Substitutions in a nanobody against a DUF2116 zinc-ribbon protein

The target was a DUF2116 family Zn-ribbon domain-containing protein from Bacteroidota, possibly one domain of it: MKTKCKICSKIVKGRSDKKFCSSRCKNYYHVNLRKVTTKATAAIDEMLHRNRSILLECLGKSTFQKKIKRTVLEKKNFKFQYHTHSLKNKQGKRYYWVYDFGWMPFSDDYVLVVQQR

The binder was a nanobody (VHH), which started as: QVQLVESGGGLVQPGGSLRLSCVASGFTDDFASTNWFRQAPGKEREFVAGVSWDLDLTYYADSVKGRFTVSRDDAKNTVYLQMNSLKPEDTGVYYCKRIEFEGDLDLWGQGTQVTVSS

This is the structural model for those sequences.
Amino acid sequence: MKTKCKICSKIVKGRSDKKFCSSRCKNYYHVNLRKVTTKATAAIDEMLHRNRSILLECLGKSTFQKKIKRTVLEKKNFKFQYHTHSLKNKQGKRYYWVYDFGWMPFSDDYVLVVQQR
Amino acid sequence: QVQLVESGGGLVQPGGSLRLSCVASGFTDDFASTNWFRQAPGKEREFVAGVSWDLDLTYYADSVKGRFTVSRDDAKNTVYLQMNSLKPEDTGVYYCKRIEFEGDLDLWGQGTQVTVSS
């Protein structure tokens, strides 16, 4: 059974798990794969980066945890639906994380903003 | 009422270690944090390290990362700052600050002097 290079379609000699005939074809494949992924994720990545910057600005340098009014985030056009992950605490309250910054609904009008190391 | 008492300051040679304690009483807020700040003569008070109660988050200023460790002992209502590899620039008054969010309480201790000098 013959294996073809994923880029140039030449017959690949050697180990059965070899996918490319050369390091040039391997590099081309991986560069192109990264390029198409970057294009596909750009819009959401930009929203996540903006959200992180907003949380960083709200928190500042002198603390790693702060209660702020929800309207502060709203006025900065924070996109509440865009986060990287979420976790529940022991009390069932959900923290929403934008990379190393997080926020949690604290009360009707306030959120708790946090920073992870 | 919440009260904070710092201890453990002193004089130490460069490269030495100290452990500061912040004993707190009257805690009722599960979301509170306890923070260490320091102030050198002629400078503003700066954040050093902190620990949260809800998620056990720890956070360190860049200048102390890898050298200082914040921890807590809930049975003793105590937060510790273990300071290793001390440098002369670590000299200052170290303050414990408790922040409670349900009651909007922001409480400082009286401070403890740390002096790093040969």

The site lay mostly on the target's strands, with hydrophobic Phe64, Tyr95, Trp97, Met104, Phe106, Leu112 and Val114 among polar Gln65, Lys67, Asn89 and Lys93. Loops added residues such as Gln91 and Arg117.

The structures and binding effects below, however plausible, were predicted rather than measured. Numbering runs sequentially along each chain, without an antibody scheme. Substituted residues are always the binder's, and the residues they touch are the target's.

Round 1 changed aspartate 30 to leucine, glycine 50 to methionine and aspartate 104 to glutamate. Asp30 had hydrogen-bonded to Gln91, Gly50 had grazed Phe64, and Asp104 had formed a salt bridge with Lys67. The set was predicted to be strongly affinity-reducing and was dropped. No reliable pose emerged, but leucine cannot make that hydrogen bond, and methionine may have crowded Phe64.

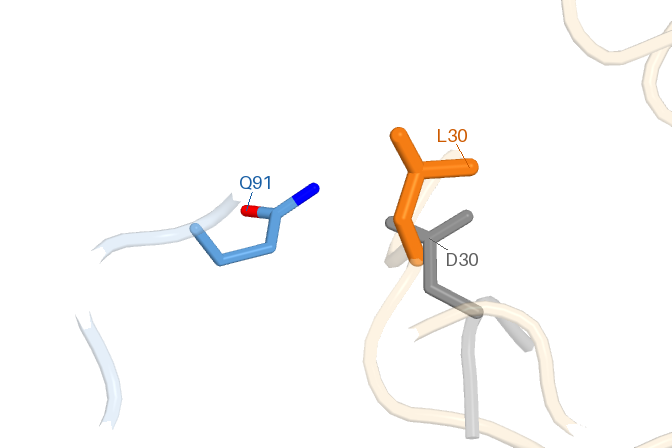
Aspartate 30 to leucine near target Gln91, with the old side chain gray, the new one orange and the target blue. These views use one predicted model apiece and draw its polar contacts as dashes; the description keeps to bonds found in a majority of the models.

Round 2 changed valine 51 to alanine, threonine 58 to asparagine and isoleucine 99 to methionine. The old residues had only brushed Phe64, Arg117 and Thr63, respectively. As I read the prediction, this was a large loss for binding. The variant could not be placed confidently, and such faint contacts did not explain why.

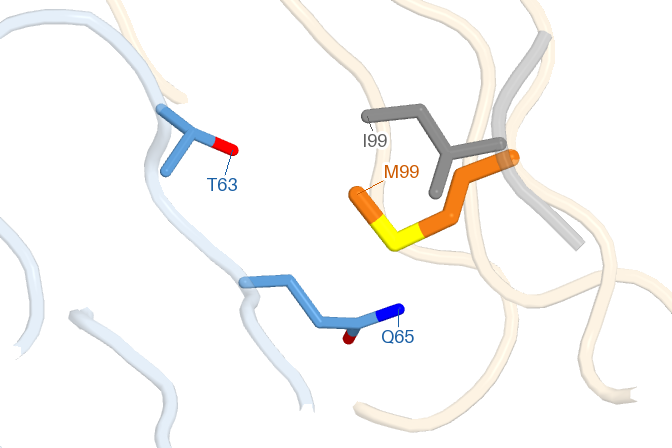
Isoleucine 99 to methionine, overlaid on the earlier pose, near target Thr63 and Gln65.

Round 3 changed phenylalanine 31 to valine, tyrosine 59 to methionine and aspartate 104 to glutamine. Phe31, in CDR1, had nestled among Gln91, Lys93, Met104, Phe106 and Leu112. Tyr59, in CDR2, had leaned on Phe64 and hydrogen-bonded to Gln115, while Asp104, in CDR3, had paired with Lys67. With these substitutions, the modelled binder held the target far less firmly. Its pose was uncertain, plausibly because aromatic packing and a charge pair disappeared together.

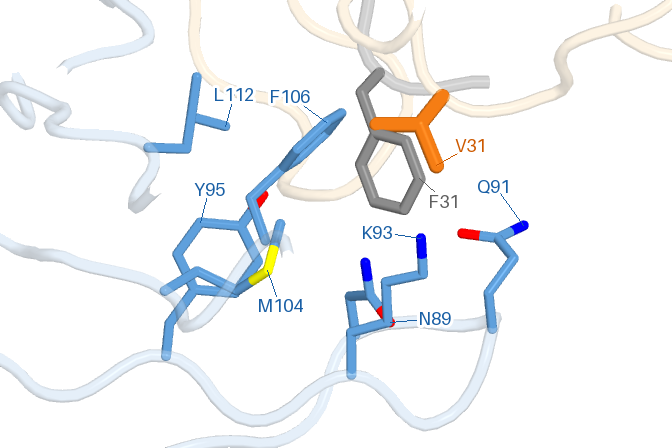
Phenylalanine 31 to valine near target Lys93, Met104, Phe106 and Leu112.

Round 4 changed leucine 55 to tyrosine and glutamate 102 to leucine. Leu55 had rested against Asn89 and Tyr95, and Glu102 against Phe106. Predicted affinity declined steeply from the running best. Without a dependable pose, I could only guess that tyrosine was too bulky or that glutamate's charge had suited this lysine-rich surface.

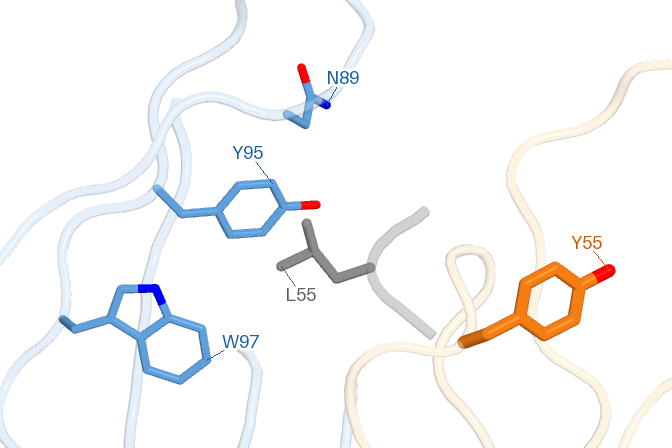
Leucine 55 to tyrosine, overlaid on the earlier pose, near target Asn89, Tyr95 and Trp97.

Round 5 changed asparagine 35 to valine, threonine 58 to serine and glutamate 102 to glutamine. Asn35 had skimmed Phe64, Thr58 had skimmed Arg117, and Glu102 had lain against Phe106. Introducing these gave much looser computed binding, with no settled pose. Lost negative charge was again a suspect, though the contacts offered little explanation.

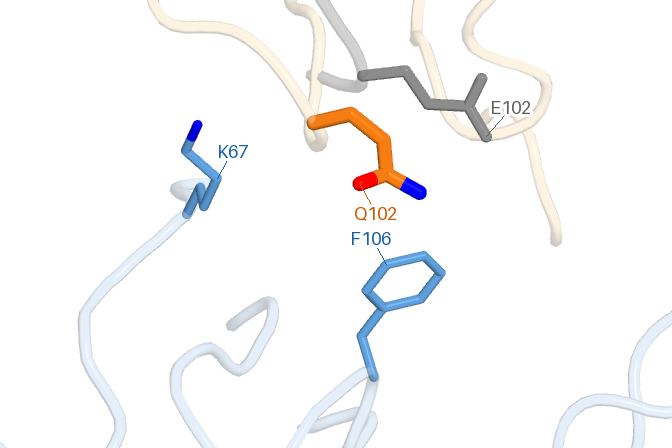
Glutamate 102 to glutamine near target Lys67 and Phe106.

Round 6 changed leucine 55 to valine, leucine 57 to phenylalanine and tyrosine 59 to phenylalanine, all in CDR2. Leu55 had touched Asn89 and Tyr95, Leu57 had touched Trp97 and Val114, and Tyr59 had engaged Phe64 and Gln115. The prediction marked the trio as sharply affinity-reducing and left its placement unclear. All the replacements were hydrophobic, so shape or the tyrosine hydroxyl probably mattered.

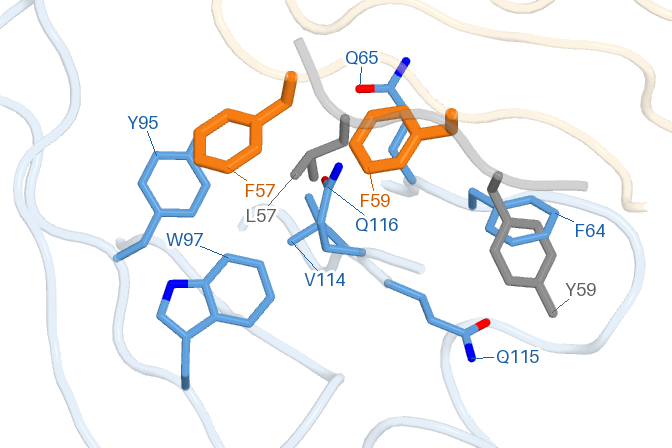
Tyrosine 59 and leucine 57, each to phenylalanine, near target Phe64, Trp97, Val114 and Gln115.

Round 7, still on the starting design, changed glycine 50 to valine and tyrosine 59 to glutamate. Gly50 had just reached Phe64, while Tyr59 had pressed against it and bonded to Gln115. To my eye, this was a heavy predicted loss for binding. No trustworthy pose resulted, and glutamate was presumably a poor neighbour for the Phe64 ring.

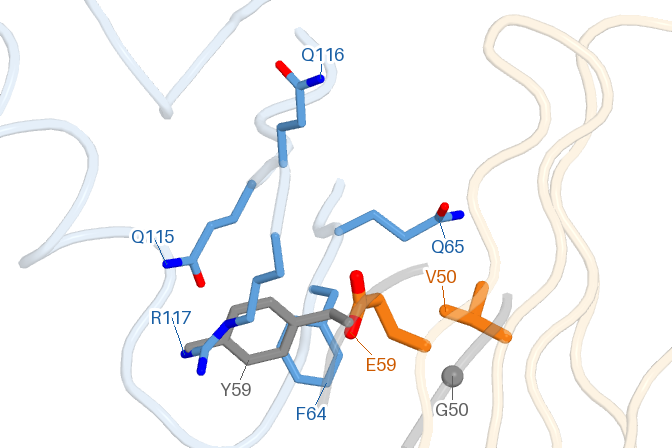
Tyrosine 59 to glutamate and glycine 50 to valine near target Phe64 and Gln115.

Round 8 changed phenylalanine 31 to tyrosine, serine 52 to phenylalanine and phenylalanine 101 to tyrosine. Both phenylalanines had covered Phe106 and Leu112, with Phe101 in CDR3 also lying along Gln65 to Lys67. Ser52 had touched Phe64. With these substitutions, the binder was predicted to hold the target more firmly, and it became the running best.

Phe52 now reached Gln65, Tyr95, Leu112 and Val114. Tyr31 retained Met104 and Phe106, while Tyr101 retained Gln65, Phe106, Leu112 and a backbone hydrogen bond to Lys67. The binder's Tyr59 switched to bonding with Gln65 and the Gln115 backbone, Leu55 gained Trp97, and Ser33 and Leu57 left Phe64 and Val114. Burial of hydrophobic surface under Phe52 was a plausible contributor, but no substitution was tested alone.

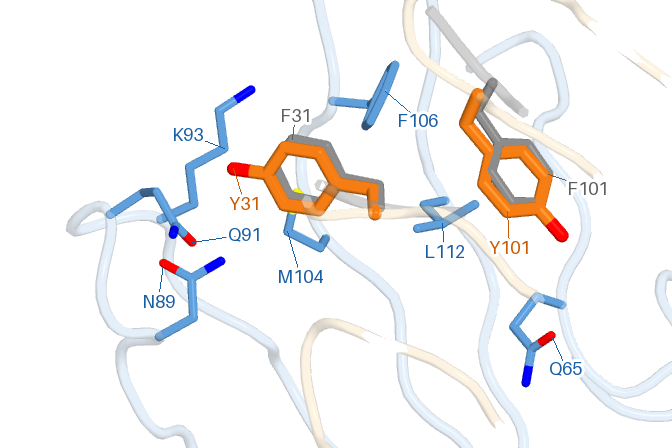
Phenylalanines 31 and 101, each to tyrosine, near target Gln65, Met104, Phe106 and Leu112.

Round 9 changed tyrosine 59 to glutamate, tyrosine 101 to histidine and aspartate 104 to methionine. Tyr59 had rested on Phe64 and Arg117, Tyr101 on Phe106 and Leu112, and Asp104 had bridged to Lys67. Computed affinity fell far below the running best. The pose was unresolved, probably reflecting reduced ring packing and the missing salt bridge.

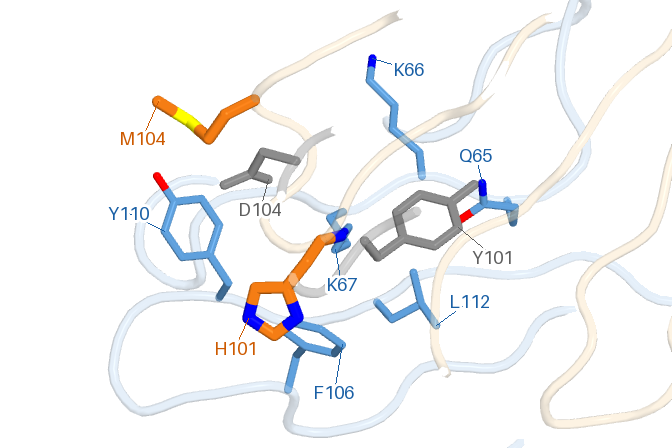
Tyrosine 101 to histidine and aspartate 104 to methionine near target Lys67, Phe106 and Leu112.

Round 10 changed tyrosine 31 to leucine, leucine 55 to tyrosine and tyrosine 101 to arginine. Tyr31 and Tyr101 had shared Phe106, and Leu55 had sat against Tyr95 and Trp97. Once these went in, predicted binding was far looser. No convincing pose appeared, perhaps because the patch around Phe106 lost its aromatic partners and was offered a charge.

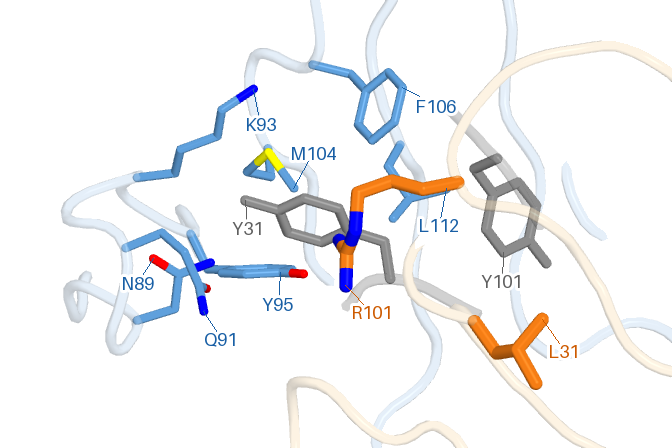
Tyrosine 101 to arginine and tyrosine 31 to leucine, overlaid on the earlier pose, near target Met104, Phe106 and Leu112.

Round 11 changed tyrosine 31 to leucine, serine 33 to asparagine and leucine 55 to tyrosine. Tyr31 had covered Met104 and Phe106, Ser33 had grazed Gln65, and Leu55 had met Tyr95 and Trp97. This set was computed to be severely affinity-reducing, with no reliable placement. The binder's Tyr101 was intact this time, casting suspicion on the changes at 31 and 55 without separating them.

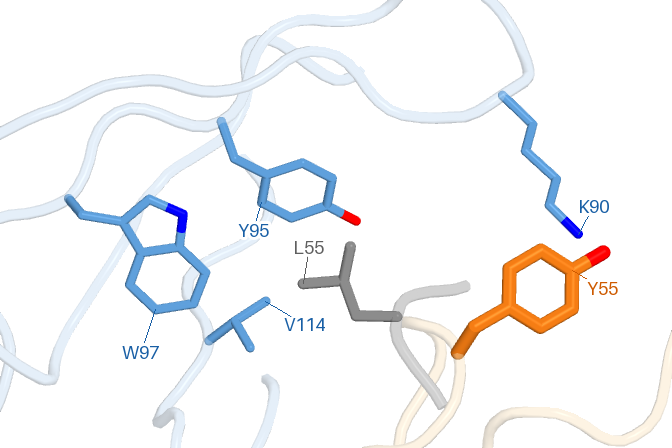
Leucine 55 to tyrosine, overlaid on the earlier pose, near target Tyr95 and Trp97.

Round 12 changed tyrosine 31 to asparagine, tyrosine 59 to histidine and tyrosine 101 to glutamate. Between them, these rings had covered Phe64, Met104, Phe106 and Leu112. The way I saw it, this was a major predicted loss for binding.

The pose shifted. Asn31 hydrogen-bonded to Lys93 and touched Phe106, while His59 kept Phe64 and Arg117 without the tyrosine's hydrogen bonds. Glu101 formed a salt bridge with Lys67 as the binder's Asp104 lost its own. New polar contacts apparently could not repay the lost aromatic packing.

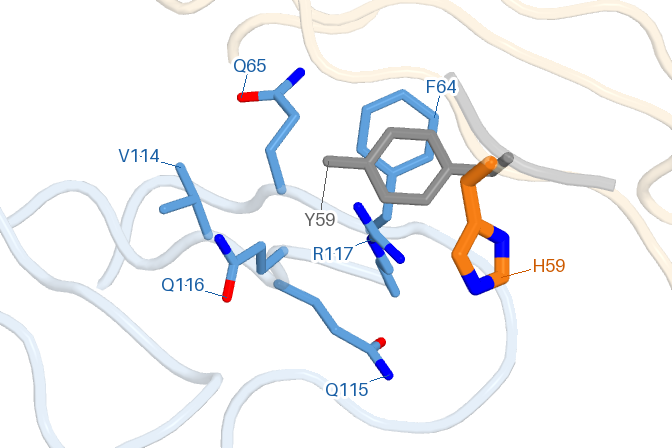
Tyrosine 59 to histidine near target Phe64, Gln65, Gln115 and Arg117.

Round 13 changed phenylalanine 52 to tyrosine, aspartate 54 to tyrosine and tyrosine 101 to isoleucine. Phe52 and Tyr101 had both contacted Gln65 and Leu112, and Asp54 had hydrogen-bonded to Asn89 and Tyr95. So altered, the modelled binder held the target much less firmly. Its position was uncertain, and the extra bulk in CDR2 may not have fitted beside Tyr95.

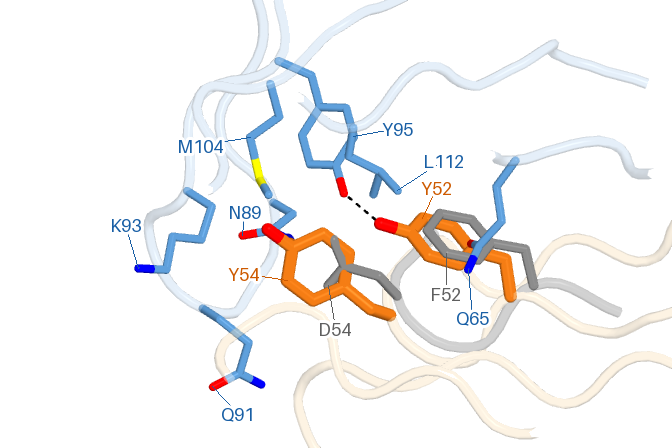
Aspartate 54 and phenylalanine 52, each to tyrosine, near target Asn89, Tyr95 and Leu112.

Round 14 changed tyrosine 31 to isoleucine, aspartate 54 to arginine and tyrosine 59 to lysine. Tyr31 had lain on Met104 and Phe106, Asp54 had bonded to Asn89 and Tyr95, and Tyr59 had met Phe64 and Arg117. Expected affinity dropped sharply from the running best, with no clear pose. Nearby target Lys93 and Arg117 may have repelled the new positive charges.

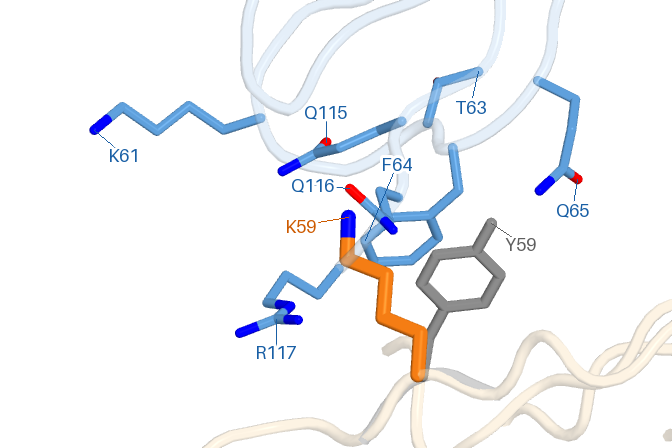
Tyrosine 59 to lysine, overlaid on the earlier pose, near target Phe64, Gln115 and Arg117.

Round 15 changed aspartate 30 to glutamate, tyrosine 59 to phenylalanine and tyrosine 101 to arginine. Asp30 had brushed Gln91, Tyr59 had bonded to Gln65 and Gln115, and Tyr101 had covered Phe106 and Leu112. Introducing these greatly loosened modelled binding and left the pose in doubt. Likely costs were the missing hydroxyl at 59 and an arginine close to target Lys67.

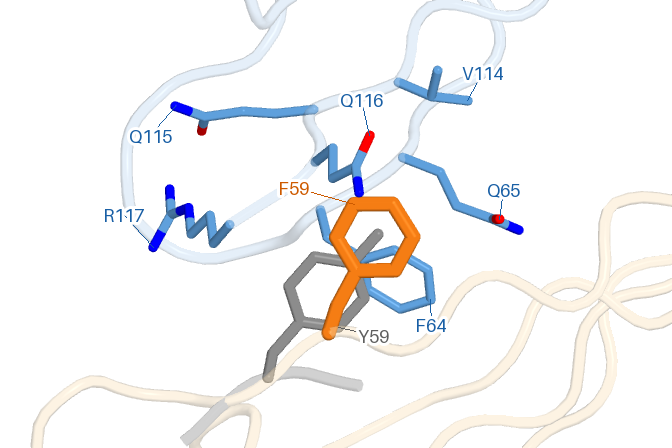
Tyrosine 59 to phenylalanine near target Phe64, Gln65 and Gln115.

Round 16 changed isoleucine 99 to threonine and glycine 103 to threonine. Neither CDR3 residue had touched the target consistently. The pair was predicted to be affinity-enhancing and was carried forward. The threonines made no lasting contact either, but the binder's Tyr31 gained hydrogen bonds to Asn89 and Gln91. The effect was presumably indirect, perhaps through loop shape or stiffness.

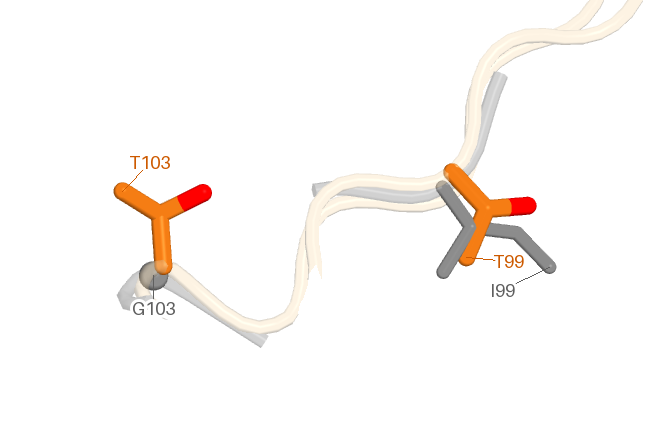
Isoleucine 99 and glycine 103, each to threonine, with no target residue near enough to draw.

Round 17 changed tyrosine 31 to threonine, tyrosine 101 to glutamine and aspartate 104 to valine. Both tyrosines had combined hydrogen bonding with contact on Phe106, and Asp104 had paired with Lys67. I read this as a large predicted loss for binding. No credible pose remained, likely because the rings and salt bridge went at once.

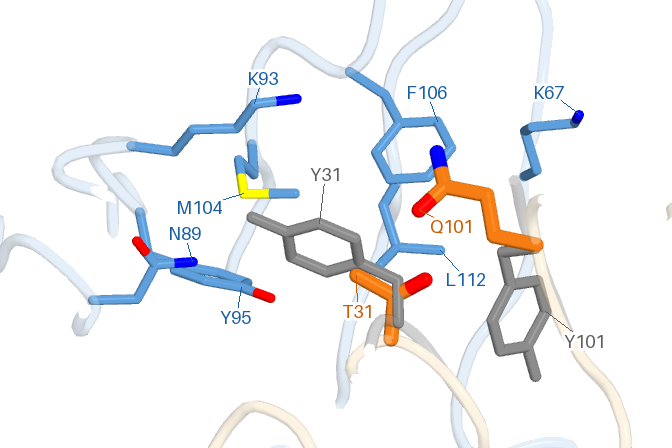
Tyrosine 101 to glutamine and tyrosine 31 to threonine, overlaid on the earlier pose, near target Lys67, Asn89 and Phe106.

Round 18 changed aspartate 54 to phenylalanine and glutamate 102 to tryptophan. Asp54 had bonded to Asn89 and Tyr95, and Glu102 had flanked Phe106. With these, the binder was expected to hold the target far less firmly. Its placement was unreliable, but phenylalanine cannot reproduce aspartate's hydrogen bonds, and either ring may have been too large.

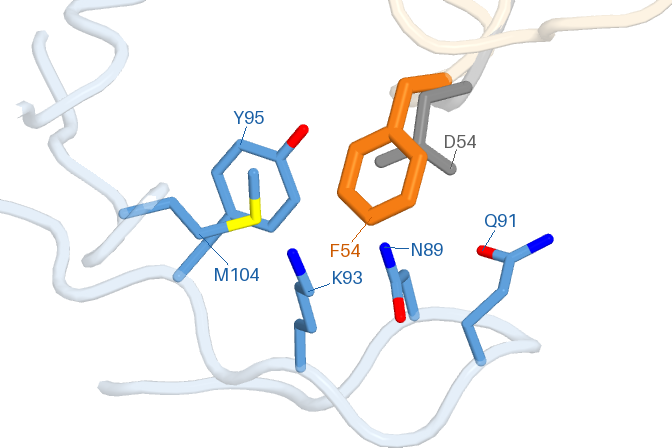
Aspartate 54 to phenylalanine, overlaid on the earlier pose, near target Asn89 and Tyr95.

Round 19 changed alanine 32 to tyrosine, tryptophan 53 to serine and glutamate 100 to aspartate. None had made persistent target contact. Predicted affinity improved over the running best, and the set was kept. The new residues also lacked stable contacts. The binder's Tyr31 gained contact with Lys93, while Asp30 and Tyr101 lost hydrogen bonds to Gln91 and the Gln65 backbone, respectively. These shifts did not clearly explain the gain.

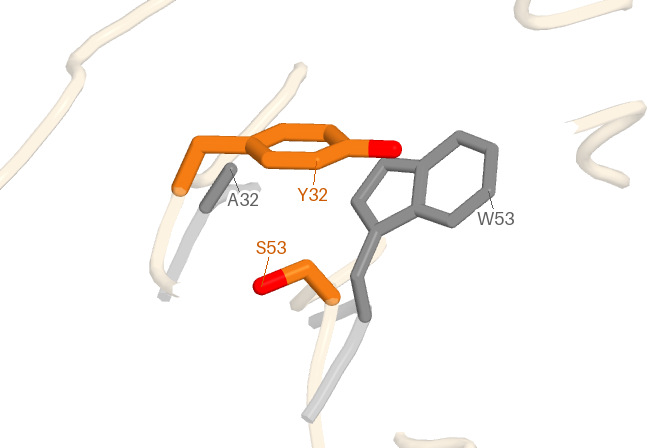
Alanine 32 to tyrosine and tryptophan 53 to serine, with no target residue near enough to draw.

The overall best combined rounds 8, 16 and 19, had a confidently modelled interface, and was predicted to bind far better than the start: QVQLVESGGGLVQPGGSLRLSCVASGFTDDYYSTNWFRQAPGKEREFVAGVFSDLDLTYYADSVKGRFTVSRDDAKNTVYLQMNSLKPEDTGVYYCKRTDYETDLDLWGQGTQVTVSS

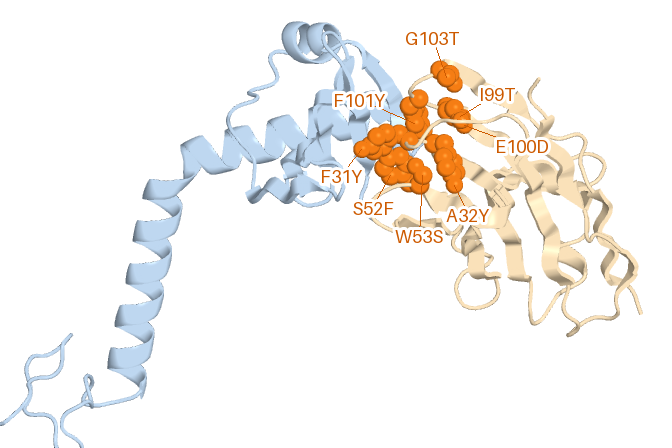
The final complex, with the target pale blue, the binder pale orange and side chains differing from the start as orange spheres.

The predictions favored aromatic rings over the target's hydrophobic strands: Tyr31 on Met104 and Phe106, Phe52 on Tyr95, Leu112 and Val114, Tyr59 on Phe64, and Tyr101 on Phe106 and Leu112. Tyrosine seemed to suit 31 and 59 because it could also hydrogen-bond to neighbouring polar groups. Around these rings, the favored binder kept Asp54 bonded to Asn89 and Tyr95, Leu55 against Tyr95 and Trp97, Glu102 beside Phe106, and Asp104 paired with Lys67.

They disfavored sets that put smaller or charged side chains at 31, 59 or 101, added bulk at 54 or 55, or removed the acids at 54, 102 or 104. Because substitutions always came in groups, each of these preferences remained an inference. Once the rings were in place, further predicted gains came from loop positions next to the contact residues, with those residues left intact.